Designing a minibinder against a bacterial AbiEi antitoxin

The target is the AbiEi antitoxin, a transcriptional regulator from a bacterial type IV toxin-antitoxin system.

Target sequence: MKQLQETGRLKKLSRGLYYVPRQSAYGALPPDDRKLVAAFLRDDNFLLLSPASYNTLELGGTQLYNRTVVYNHKRHGRFTFGNRTFDFRMKPRFPRRLSHEFLIVDLLNNLDELAEEHEDLLRNAQLKAPTLDRRKLMQAASNFGTVATKQLVKKWLDV

Starting binder: SDDDGYFIVFRKGPEKFKDEELLEEILEAAAKNPEDQTIYIEASDEEQFEKYLEIILELLERRRR

The two are predicted to dock like this:
């Protein structure tokens, strides 16, 4: 068992979950994140948010998260697979696909998790909000926002 | 495709012996569905799981050459 892991032919990802890599001319290929999460959850119904996802909002050069977040229906907590850490958050509802409208709402929901000062980020998000689809943003806030996030988005959009 | 990696999941279950022929059948079923690269190995404990896992790995290597 340990000898197989040391040769790279088998990788233990977590308790009871192993990966046999595809071999290539350049060595073992890493597992696809979406397939890994689906195997761990035994469920295809999840939303995967990488650190790069928030960067598409262009609210600043500062990285907002160091970990990939997984909204899902089955697991809650931080899980490490090899050298990768995922933050699983069990939620009753989340969209099927990412959108800038949802990402704004999700950012506002999670401001307390940021290490940096929030004022510049909030001002940039406030400036960004009118450039998005107004109805989609209100719908995202209604469906996925905290009470505070809903109030803030309504205030930003004069509703 | 068979070229993609495989996920192998330990599932605790009743103690039942699995020979190489049965494990090959499990691999063949997984290979027929290229979108389903997950193999579930039912074993009573971790020691039994490790025995089956070693056989599965050997069989996978033979199929990949």
């Amino acid at each position: 068992m340990k000898q197989l892991q040391e040769t790279g032919r088998l990788k233990k990802l977590s308790r009871g979950l192993y990966y046999v890599p595809r071999q290539s001319a350049y060595g073992a290929l890493p597992p696809d994140d979406r397939k890994l999460v689906a195997a761990f959850l035994r469920d295809d119904n999840f939303l995967l948010l990488s650190p790069a996802s928030y960067n598409t909002l262009e609210l600043g050069g500062t990285q907002l998260y160091n970990r990939t977040v997984v909204y899902n229906h089955k697991r809650h907590g931080r899980f490490t697979f090899g050298n990768r850490t995922f933050d699983f958050r069990m939620k009753p509802r989340f969209p099927r696909r990412l959108s800038h409208e949802f990402l704004i709402v999700d950012l506002l929901n999670n401001l307390d998790e940021l290490a940096e000062e929030h004022e510049d980020l909030l001002r940039n998000a406030q400036l960004k909000a009118p450039t998005l689809d107004r109805r989609k943003l209100m719908q995202a806030a209604s469906n996925f926002g905290t009470v505070a996030t809903k109030q803030l988005v309504k205030k930003w959009l004069d509703v | 495709s068979d070229d993609d990696g495989y996920f192998i999941v330990f599932r605790k279950g009743p103690e039942k012996f699995k020979d190489e022929e049965l494990l090959e059948e499990i691999l063949e079923a997984a290979a027929k569905n290229p979108e389903d690269q997950t193999i579930y190995i039912e074993a009573s404990d971790e020691e039994q799981f490790e025995k089956y896992l070693e056989i599965i790995l050997e069989l996978l290597e033979r199929r990949r050459r």

Every structure and outcome here is computed, so each verdict reflects how a model sees the interface, with nothing measured in a lab.

What does F7D/F10M/E50R/L53F do to the starting binder? F7, on the binder's first strand, nestles among target L13, L17, Y19, P31, K35, L36 and A39, and F10 pairs its backbone with target G16. On the second helix, E50 and L53 touch target M1, with L53 also reaching L10. Prediction: the modelled interface deteriorates sharply, leaving no reliable pose. Placing a charge in the largely hydrophobic pocket around F7 is a plausible cause, though the other mutations may contribute.

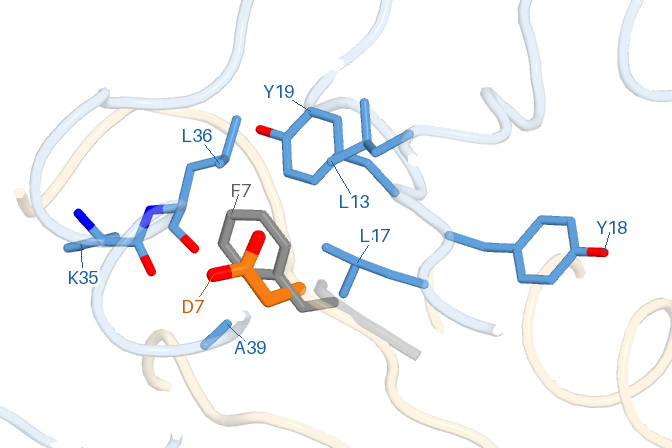
F7D overlaid on the earlier pose near target L17, Y19 and L36, with the old side chain gray, the new one orange and the target blue. Only one of the repeated predictions is pictured each time, with dashes for its possible hydrogen bonds; the text goes by what most predictions agree on, which may be fewer bonds.

How does F7M/I8G/R11Q/E54D fare? Beside F7, binder I8 pairs its backbone with target Y18 and leans on V20. R11 faces the like charge of target R42, and E54 grazes target M1 and L4. Prediction: this mutant is far less likely to bind, by the model. It finds no convincing placement, perhaps because glycine loosens the pairing strand.

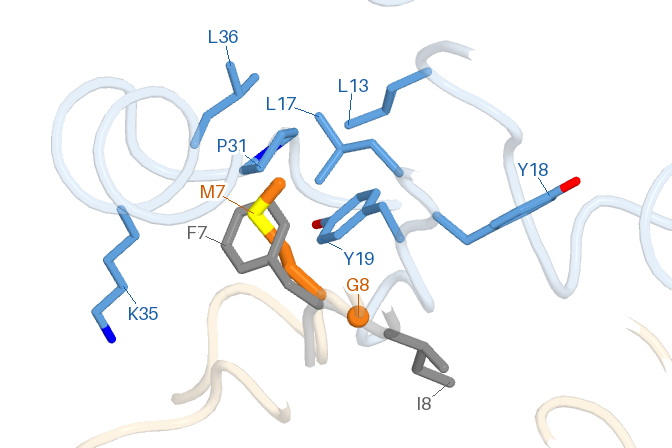
F7M and I8G near target L17, Y18 and Y19.

What about D4F/F7W/F49L/L53I? Binder D4 forms a salt bridge with target K35, F7 fills its pocket, F49 rests on target Y18, and L53 on target M1 and L10. Prediction: the set is computed to be unfavorable. W7, L49 and I53 keep their predecessors' partners, but F4 only brushes target R22, and D3 stops packing there. The lost salt bridge may be part of the cost.

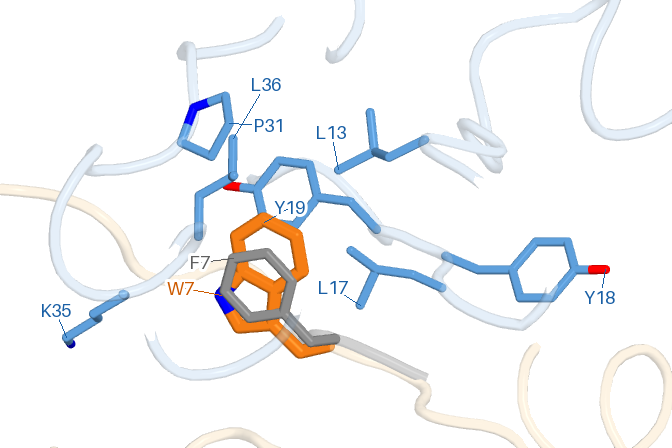
F7W among target L13, Y19, P31 and L36.

What happens with G5F? This first-strand glycine lightly touches the target from Y19 through R22. Prediction: binding is expected to diminish drastically. No dependable pose remains, suggesting that a ring cannot fit where the backbones approach so closely.

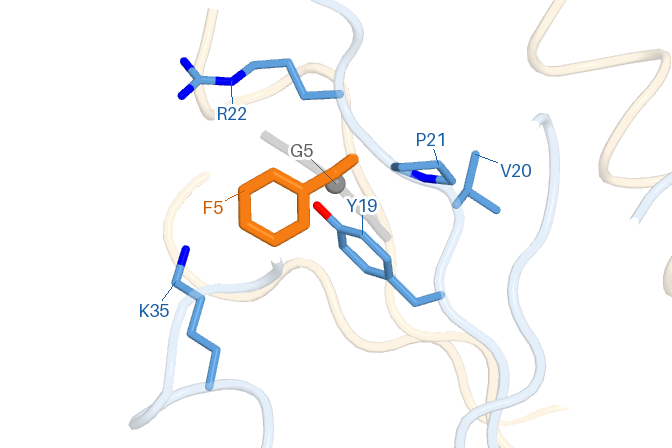
G5F beside target Y19, V20, P21 and R22.

How does Y6R compare? Binder Y6 hydrogen bonds to target V20, backbone to backbone. Prediction: the modelled interface is about as good as before. Arginine keeps that bond, which needs no particular side chain, and binder Q37 picks up contact with target K35. The starting binder remains the incumbent.

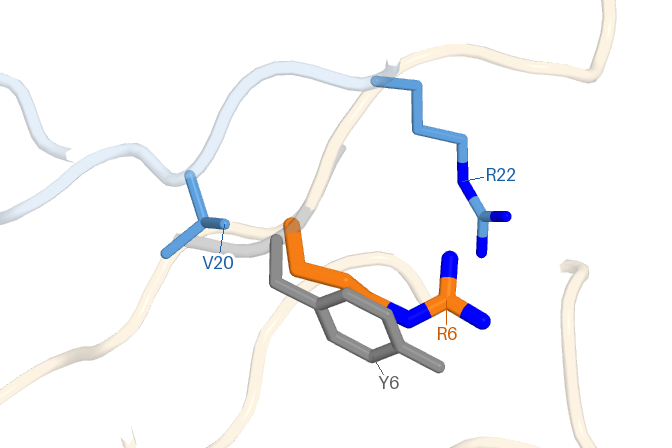
Y6R near target V20 and R22.

And Y6A/I8M/L57S? Binder Y6 and I8 pair with the target's strand, while L57, on the second helix, covers target L4, L10 and V20. Prediction: the combination is computed to be highly unfavorable. The model cannot settle on a pose. A small polar serine probably covers that greasy patch poorly, although the strand mutations could also matter.

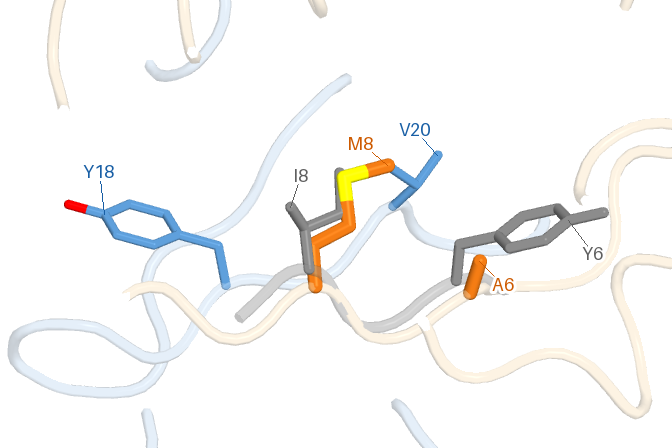
I8M and Y6A beside target Y18 and V20.

What does F7I do alone? It replaces the ring that spans the target pocket from L13 to A39. Prediction: the likelihood of binding, by the model, hardly moves. Isoleucine packs only against target K35, L36 and A39, so the ring's longer reach appears dispensable.

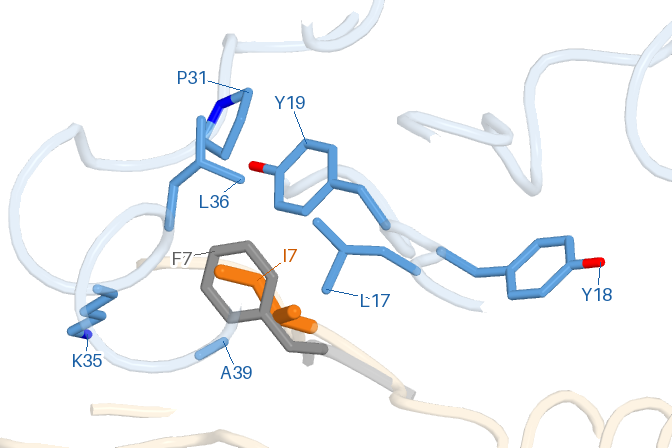
F7I near target K35, L36 and A39.

What follows from E46F? Binder E46, on the second helix, just skims target Y18. Prediction: the modelled interface deteriorates. The ring reaches target R15 and G16, and E54 meets target M1, but F7, I8 and L53 lose target L17, V20 and L10, respectively. The new packing may pull the binder out of its seat.

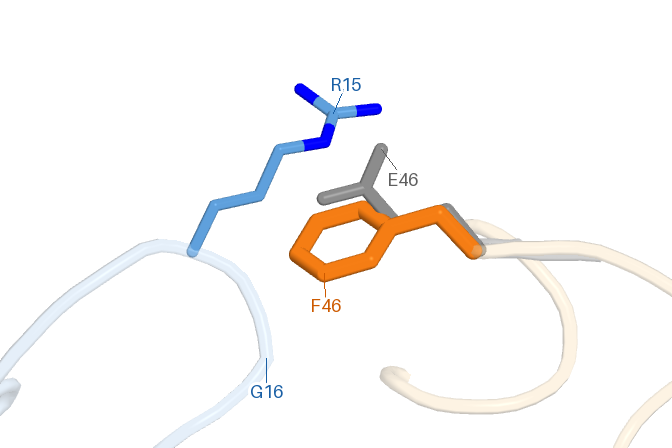
E46F by target R15 and G16, with the old binder overlaid on the new pose.

How about R64W? At the far end of the second helix, R64 hydrogen bonds to the backbone of target P21. Prediction: the mutation is expected to boost binding, and this mutant becomes the incumbent. Tryptophan lies across target V20, P21 and R22. Its broad ring apparently outweighs the loss of that bond, the D4 salt bridge, and the packing of D3 on target R22 and L57 on target L10.

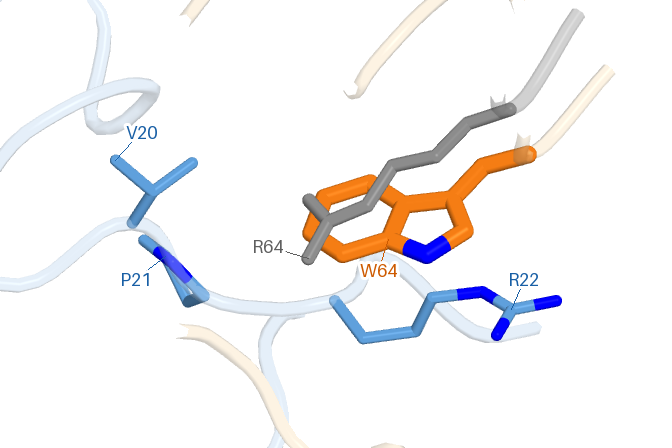
R64W against target V20, P21 and R22.

What does F10L do to this incumbent? Binder F10 both packs against target G16 and pairs with its backbone. Prediction: the computed effect is essentially neutral, so the mutation is not kept. Leucine preserves both interactions, which may explain the tolerance. New helix contacts with target M1 and L4 bring no clear benefit.

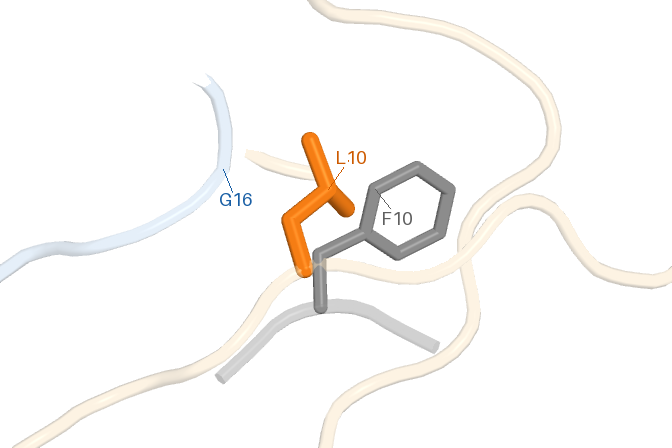
F10L next to target G16.

What comes of F7Y/I8A/L60V? Binder F7 occupies its pocket, while I8 and the helix residue L60 both touch target V20. Prediction: the mutant is much less likely to bind, by the model, and has no trustworthy pose. Shrinking both neighbors of V20 may hollow out the interface, and the tyrosine hydroxyl may suit the pocket poorly.

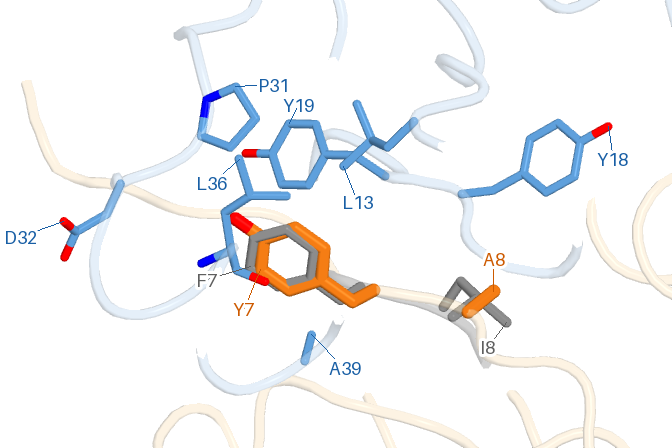
F7Y and I8A near target Y18, Y19 and L36.

Where does F7V/T38I/L57V lead? Binder F7 sits in the pocket, T38 on the second strand grazes target A39, and L57 contacts target L4, R9 and V20. Prediction: the modelled interface improves, and all three mutations join the incumbent. V7 touches target L17, K35 and A39, while I38 packs on target K35, A38 and A39, and V57 retains L4 and V20. Binder D4 also gains contacts at target P31 and D32. The branched residues at 7 and 38 may share this surface well, but no mutation can be credited individually.

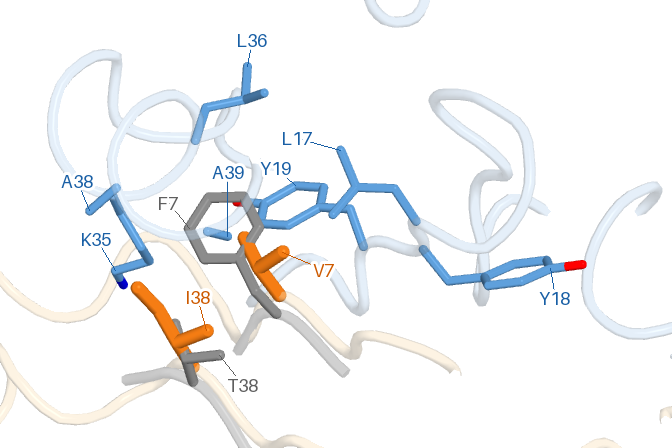
F7V and T38I near target L17, K35, A38 and A39.

What is the effect of D3E/Y6W/V9A/E24K? Binder D3 forms a salt bridge with target R22, and Y6 pairs with target V20. V9 lightly touches target G16, L17, A39 and R42, while E24, on the first helix, has no steady partner. Prediction: the set is computed to be favorable and is carried forward. E3 gives up the salt bridge, and the other three interact much as before. The benefit may be indirect: Y40 now packs on target A39, V57 reaches target L10, and E46 hydrogen bonds to target Y18.

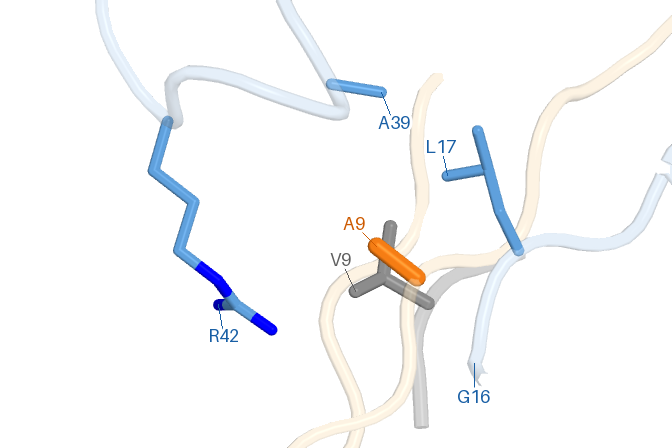
V9A near target G16, L17, A39 and R42.

How does G5L/E50G/E54A/E58A turn out? The backbone of binder G5 now hydrogen bonds to target K35. E54 packs on target L4, E50 skims target M1 and Y18, and E58 skims target R9. Prediction: the modelled interface deteriorates severely, with no credible pose. Crowding at position 5 would fit the G5F result, though the helix also loses glutamates that face the target.

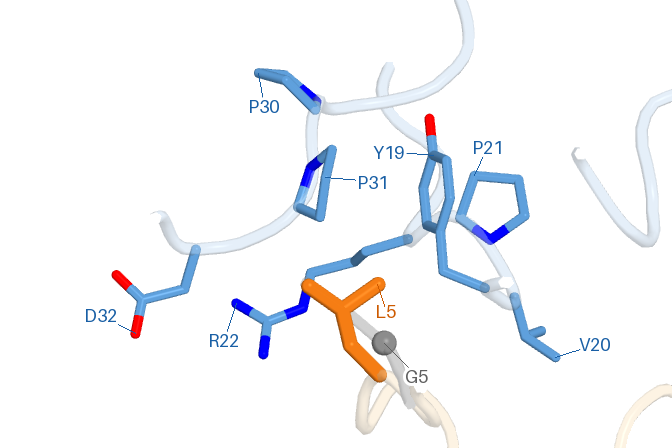
G5L near target Y19, R22 and P31.

What about E3D/F10W/L53K/L60S? Binder E3 brushes target R22 and L29, and F10 sits on target G16. L53 covers target M1, L10 and Y18, and L60 touches target V20. Prediction: these mutations are expected to diminish binding greatly. No pose is well supported, plausibly because lysine and serine make the helix's hydrophobic face polar.

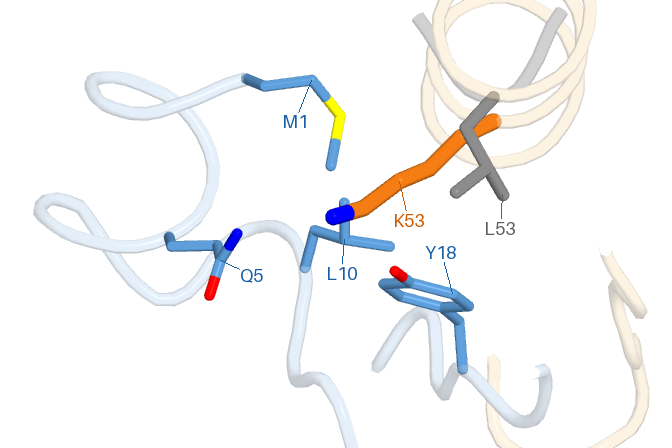
L53K overlaid on the earlier pose near target M1, L10 and Y18.

What does E25L do? Binder E25 lies on the first helix and has no lasting target contact. Prediction: the mutant is less likely to bind, by the model. Leucine has no steady partner either, yet the bond from E46 to target Y18 disappears. The contacts do not explain this distant effect.

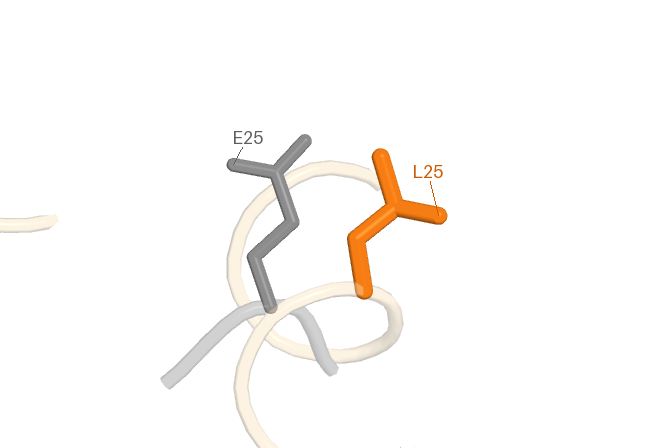
E25L, with no target residue close enough to draw.

How does F10L fare in the present incumbent? Binder F10 still pairs with and packs on target G16. Prediction: this time the mutation is computed to be unfavorable. Leucine keeps G16 and adds target Y18, and I8 gains target V20, but E46 loses its bond to Y18. The earlier incumbent lacked that bond, which may be why the same swap was neutral there.

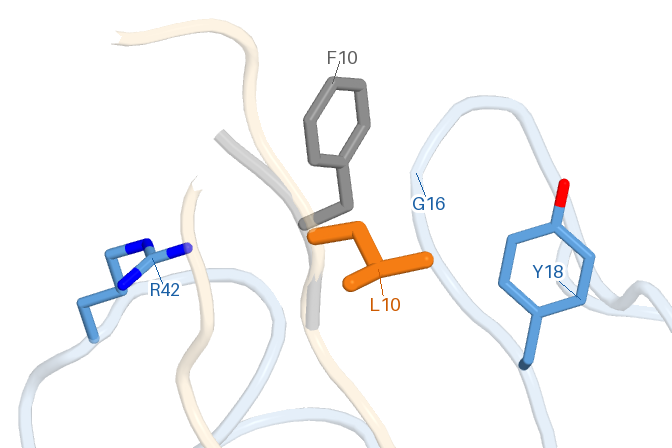
F10L near target G16, Y18 and R42.

And F10L/Q37G/I56A? Binder F10 contacts target G16, the loop residue Q37 hydrogen bonds to target K35, and I56 has no steady target partner. Prediction: the modelled interface deteriorates. The leucine again reaches target Y18, while G37 only grazes K35. E46 and F49 lose target Y18, and V57 loses target V20. F10L is unfavorable alone in this background, so the others' share is unclear.

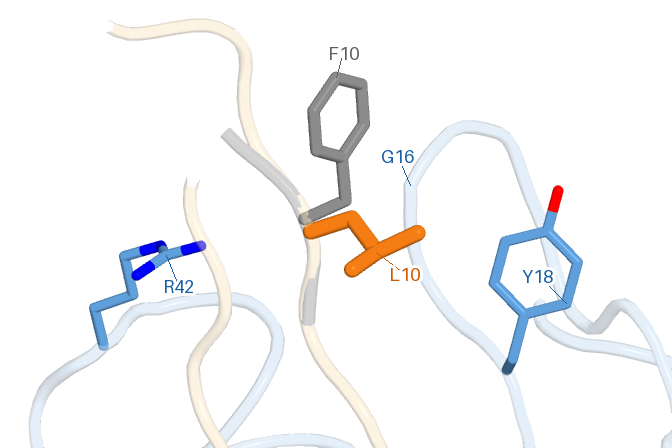
F10L, from the triple mutant, beside target G16, Y18 and R42.

The best design overall carries D3E/Y6W/F7V/V9A/E24K/T38I/L57V/R64W. Its modelled interface is confident, and it is predicted to be far more likely to bind than the starting binder.

Final binder: SDEDGWVIAFRKGPEKFKDEELLKEILEAAAKNPEDQIIYIEASDEEQFEKYLEIIVELLERRWR

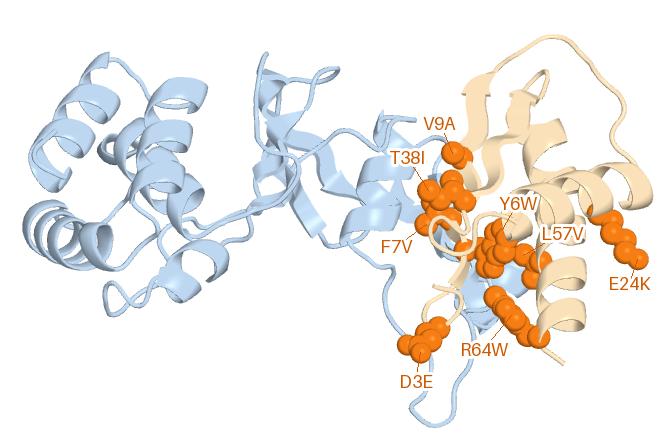
The final complex, with the target pale blue, the binder pale orange and the mutated side chains as orange spheres.

The predictions favor a binder strand whose positions 6, 8 and 10 pair with the backbone of target V20, Y18 and G16. Glycine is preferred at 5, and every mutant replacing I8 fares badly, though never with that mutation alone. Position 6 tolerates different large side chains, while phenylalanine is the safer choice at 10. Position 7 suits a hydrophobic residue, which need not be aromatic; the best design pairs valine there with I38 over target K35 and A39.

On the second helix, the model favors hydrophobic side chains at 49, 53, 57 and 60, covering target M1, L4, L10, Y18 and V20. Tryptophan at 64 is the clearest individual gain. Polar contacts line the edges: D4 and Q37 with target K35, E46 with target Y18, and E61 with target R9. The predictions argue against bulk at 5, phenylalanine at 46 and leucine at 25 and, less directly, against a charge at 7 or polar residues on the helix's hydrophobic face.